# Substitutions in an antibody Fv against a DUF167 protein

The target was the DUF167 domain-containing protein from Candidatus Binatus sp.

Target sequence: MTDPPNRRERAKPNDPSWMRIGVGEIVIDVSAQPRSSRRGVVRAGPQGLVIAVNSAPEKGKANDELIDYLADELRIPRAAIMMIRGATSRKKIIRIITHEPTRIAARLTRISNPE

Starting Fv, numbered sequentially along each chain: VH: QVQLQQSGAEVKKPGESLKISCEASGYTSILYLIGWVRQMPGKGLEWMGIIGIYYGLTRYSPPFQGQVTITADRSITTAYLEWSSLKASDTAMYYCARLERREIGYVMDPWGQGTLVTVSS VL: DIQMTQSPDSLAVSLGERATINCESSQTLVFFNFGLDALAWYQQKPGQPPKLLISWASTRESGVPDRFSGSGSGTSFTLTISSLQAEDVAVYYCQQDLFLPFTFGQGTRLEIK

All structures and binding changes were computed, and none was checked experimentally.

## VH I51Y + VL F99W + VL L100Y

Predicted binding dropped with this variant. In the starting design, VH I51 grazed target V23, while VL F99 and L100 in CDR-L3 lay against target R20 and G22. All three side chains grew, possibly crowding the site, but no reliable pose emerged to show this.

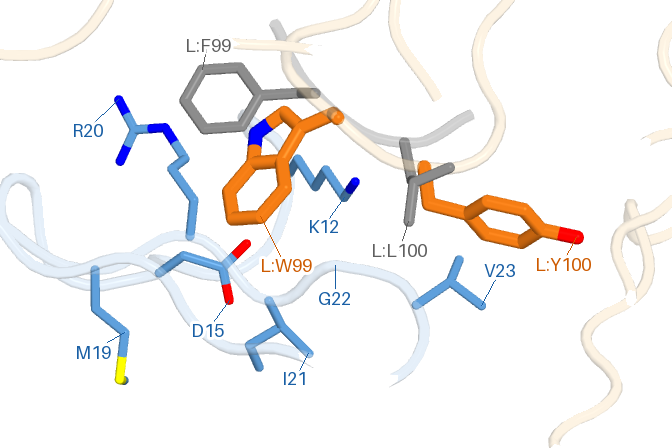
VL F99W and L100Y near target R20 and G22, with old side chains gray, new ones orange and target residues blue. Dashes in these pictures mark polar contacts in a single prediction; the text follows the consensus of the predictions, so the two can differ.

## VH G56L

With G56L, the binder was predicted to bind about as well as before. This CDR-H2 glycine had only brushed target R7, and leucine found no lasting partner, although neighboring VH Y55 reached target T98. The substitution was not kept.

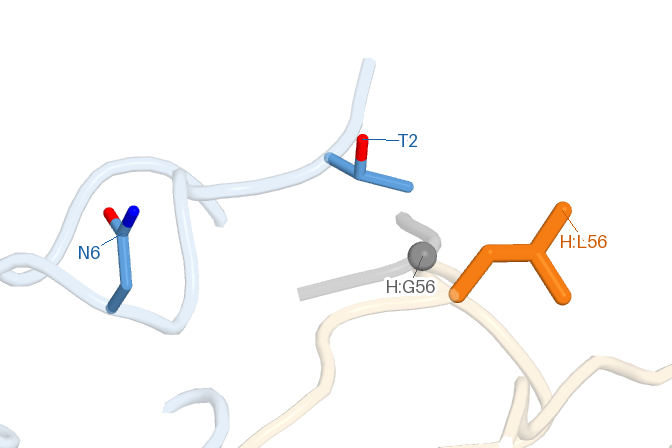
VH G56L with target T2 and N6.

## VL F32Y + VL L100N

The model expected greatly diminished binding. VL F32 in CDR-L1 had rested on target W18, V27, I28 and D29, and VL L100 on target G22. Added polarity may have suited these contacts poorly, but the pose was too uncertain to tell.

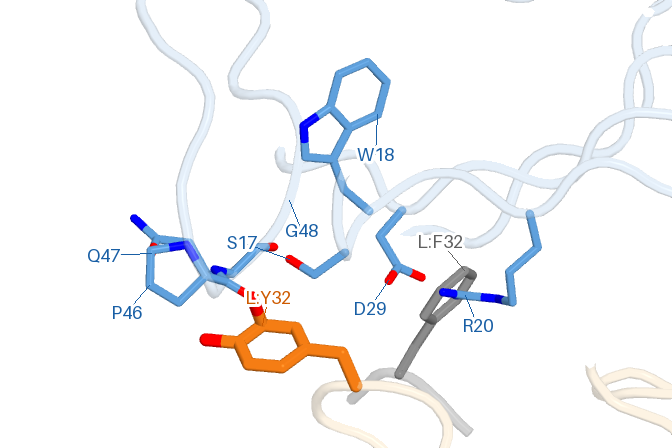
VL F32Y near target W18 and D29.

## VH L33R + VH R101K

The modelled binder held the target far less firmly. VH L33 in CDR-H1 had covered target V23, while VH R101 in CDR-H3 hydrogen-bonded to that residue's backbone and formed a salt bridge with target E25. Placing a charge against valine was a plausible cost, though the variant gave no dependable structure.

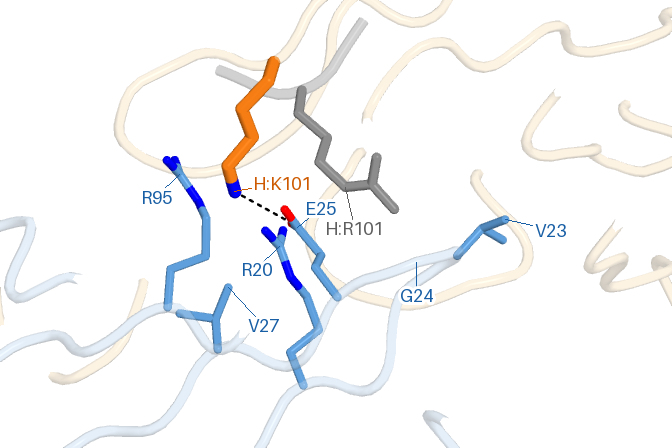
VH R101K near target V23, E25 and R95.

## VH Y55F + VL F32G

Predicted binding rose, and this variant became the incumbent. VH F55 kept the tyrosine's contact with target H99. VL G32 gave up the ring's packing and only skimmed target D29, but adjacent VL F31 gained target W18, M19 and I28. Removing one ring may have let its neighbor settle in, although neither substitution was tested alone.

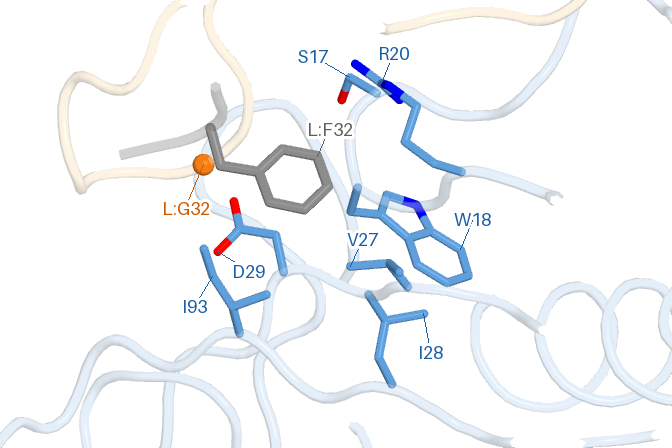
VL F32G near target W18, V27, I28 and D29.

## VH F55W

This variant was predicted to bind better and was carried forward. Phenylalanine had packed against target H99, whereas tryptophan also reached G24, I97 and T98. The broader ring probably bridged these neighboring target loops, outweighing a lost contact between VH E103 and target I84.

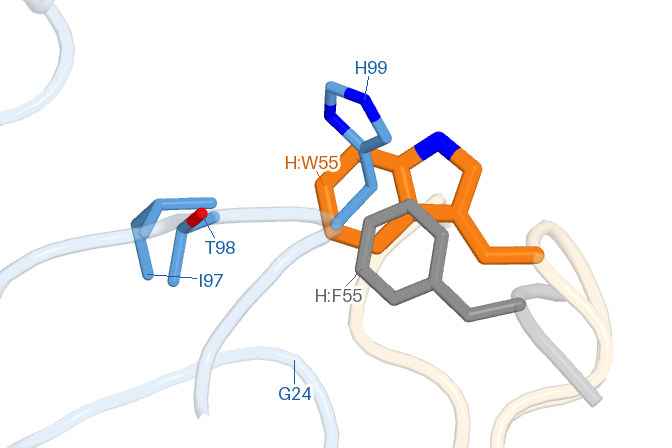
VH F55W with target G24, I97, T98 and H99.

## VH G52F + VH W55F + VL L98D

Much weaker binding was expected. VH F52 covered target V23 and G24, where glycine had hardly reached, while VH F55 lost G24. VL D98 formed a salt bridge with target R20 but lacked the leucine's backbone hydrogen bond to it. The pose shifted, and VH L57 and I104 left target P101 and I93, respectively. The new contacts apparently did not offset the disruption.

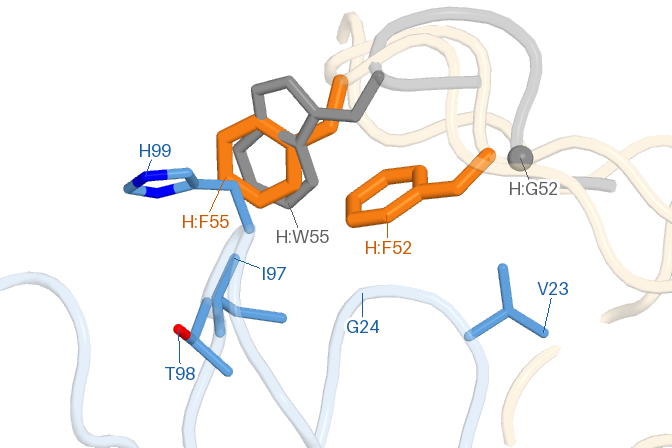
VH W55F and G52F near target V23, G24 and H99.

## VH E103F + VH Y106F + VL F34L

The modelled binder held the target much less firmly. In CDR-H3, VH F103 replaced a salt bridge to target R85 with packing on I84 and R85, and VH F106 lacked the hydroxyl that had bonded to target E25. VL L34 retained target R85 and I93 but lost K91 and K92. Both the missing polar bonds and the reduced coverage could have contributed.

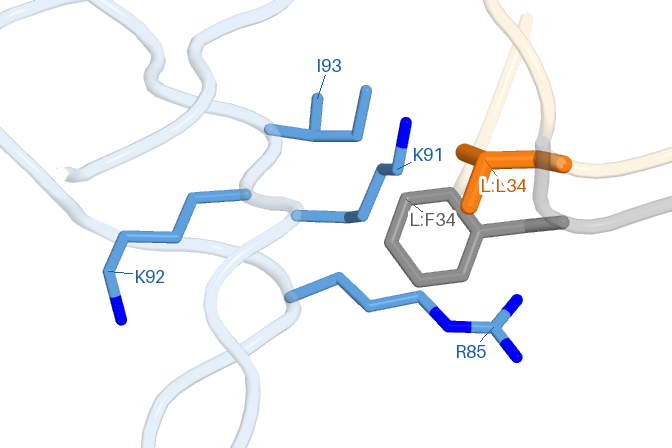
VL F34L with target R85, K91, K92 and I93.

## VH L57A + VH E103G

Computed binding fell. VH A57 was too short to keep the leucine's contacts with target H99 and P101. VH G103 lost the salt bridge to target R85 and took over from VH R102 in hydrogen-bonding to target R95 through its backbone. Either truncation could have caused the decline.

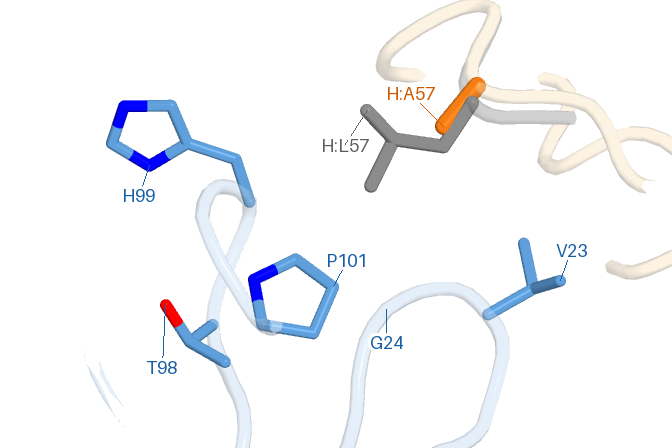
VH L57A near target V23, H99 and P101.

## VH R102S + VL F31Y

The binder was predicted to bind far worse. VH S102 lost the backbone hydrogen bond to target R95. VL Y31 hydrogen-bonded to target R20 and touched I93, but abandoned W18, M19, V27, I28 and D29. Its hydroxyl may have drawn the ring off this largely nonpolar patch.

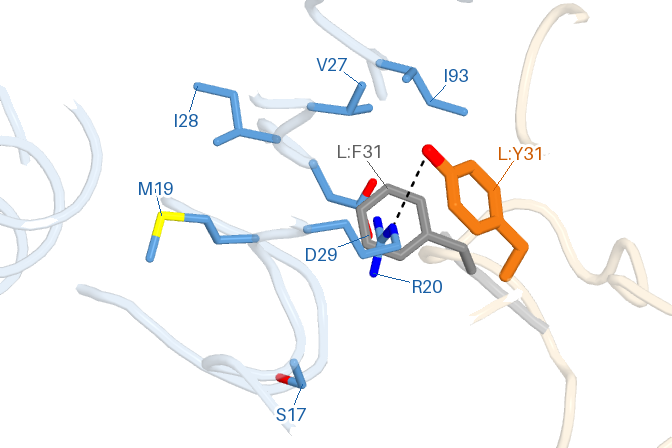
VL F31Y near target M19, R20, V27 and I93.

## VL F99T

The model expected essentially unaltered binding, and the incumbent stayed. Phenylalanine had leaned on target R20, which the smaller threonine scarcely reached. That contact therefore seemed to contribute little.

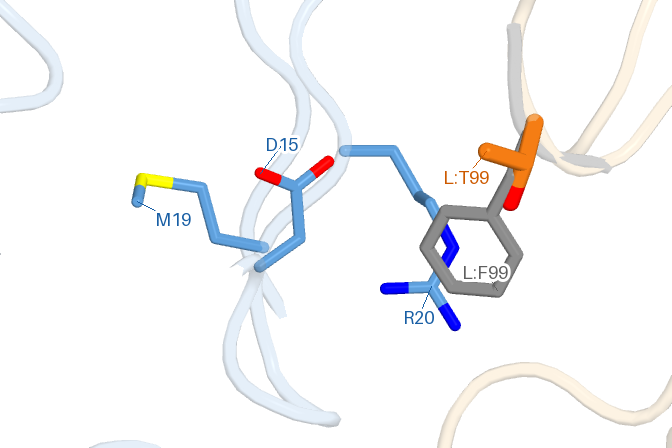
VL F99T with target D15, M19 and R20.

## VH I50V + VH G52N

The modelled binder held the target more firmly and became the incumbent. VH V50 preserved packing on target V23, while VH N52, unlike glycine, both packed against V23 and hydrogen-bonded to its backbone. VH L31 gained target G24 and E25, and VH L57 gained V23, although VH R101 stopped packing on E25. A small amide plausibly suited the exposed loop backbone, but its effect was not isolated.

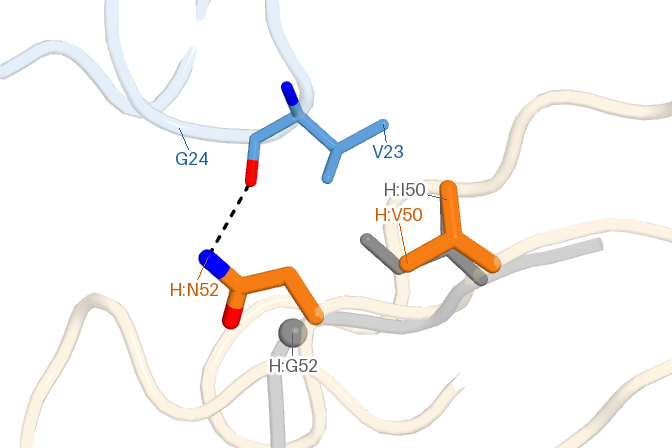
VH G52N and I50V beside target V23 and G24.

## VH I30Y + VH G105N + VL F99W

Predicted binding increased, and all three substitutions were retained. VH Y30 kept the isoleucine's contact with target I97, and VH N105 remained marginal to target R20. VL W99 exchanged target D15 for S17 and M19 while staying on R20. Hydrogen bonds appeared between VH I104 and target R20 and between VL N33 and target K91, while some packing was lost elsewhere. Since F99W also appeared in the weaker first variant, any benefit from it may have depended on context.

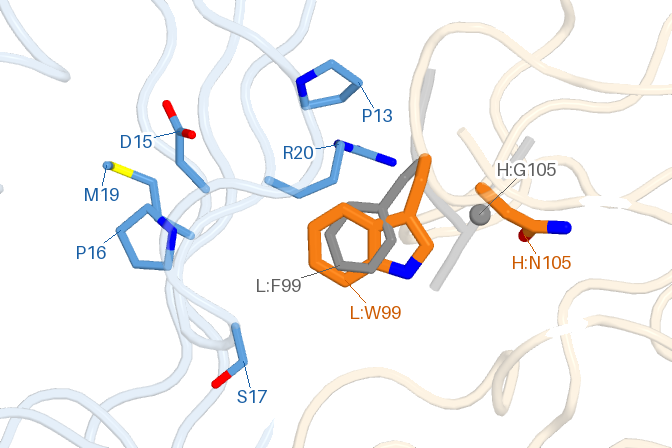
VL F99W and VH G105N near target S17, M19 and R20.

## VH L57D + VL F31Y

The binder was predicted to bind much worse, and the incumbent remained. VH L57 had contacted target V23, H99 and P101, and VL F31 the patch around target W18 and V27. Both substitutions put polar groups at largely nonpolar contacts, a likely penalty, though no trustworthy pose was obtained.

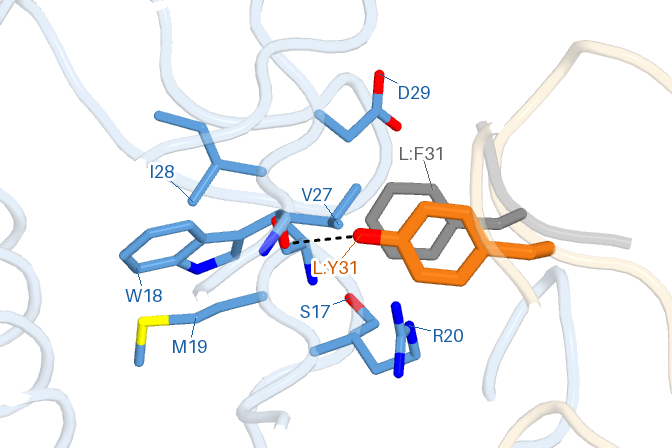
VL F31Y near target W18, M19, V27 and I28.

## Final design and target preferences

The best design combined VH I30Y + I50V + G52N + Y55W + G105N with VL F32G + F99W. Its predicted binding was far stronger than that of the starting design, and its interface was modelled with confidence.

Final Fv: VH: QVQLQQSGAEVKKPGESLKISCEASGYTSYLYLIGWVRQMPGKGLEWMGVINIYWGLTRYSPPFQGQVTITADRSITTAYLEWSSLKASDTAMYYCARLERREINYVMDPWGQGTLVTVSS VL: DIQMTQSPDSLAVSLGERATINCESSQTLVFGNFGLDALAWYQQKPGQPPKLLISWASTRESGVPDRFSGSGSGTSFTLTISSLQAEDVAVYYCQQDLWLPFTFGQGTRLEIK

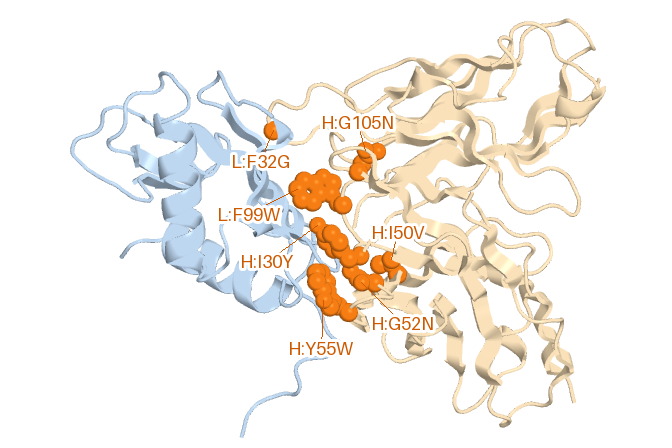
The final complex, with the target pale blue, the binder pale orange and side chains differing from the start as orange spheres.

The predictions favored surrounding target V23 with aliphatic side chains at VH 33, 50 and 57, plus a backbone-bonding asparagine at VH 52. They favored tryptophan at VH 55 across target G24 and I97–H99, the only gain traced to a single substitution. On the VL side, they favored F31 on the target W18/V27 patch with glycine beside it, F34 against target R85 and I93, and L100 against target G22. The hydroxyl of VH Y106 remained paired with target E25, whereas VH 56 and VL 99 tolerated changes in size.

The predictions disfavored variants carrying tyrosine at VL 31, alanine or aspartate at VH 57, phenylalanine at VH 52, or replacements of VL L100 or the charged VH 101–103 stretch. Each of these was tested only in combination, so they are tentative changes to avoid.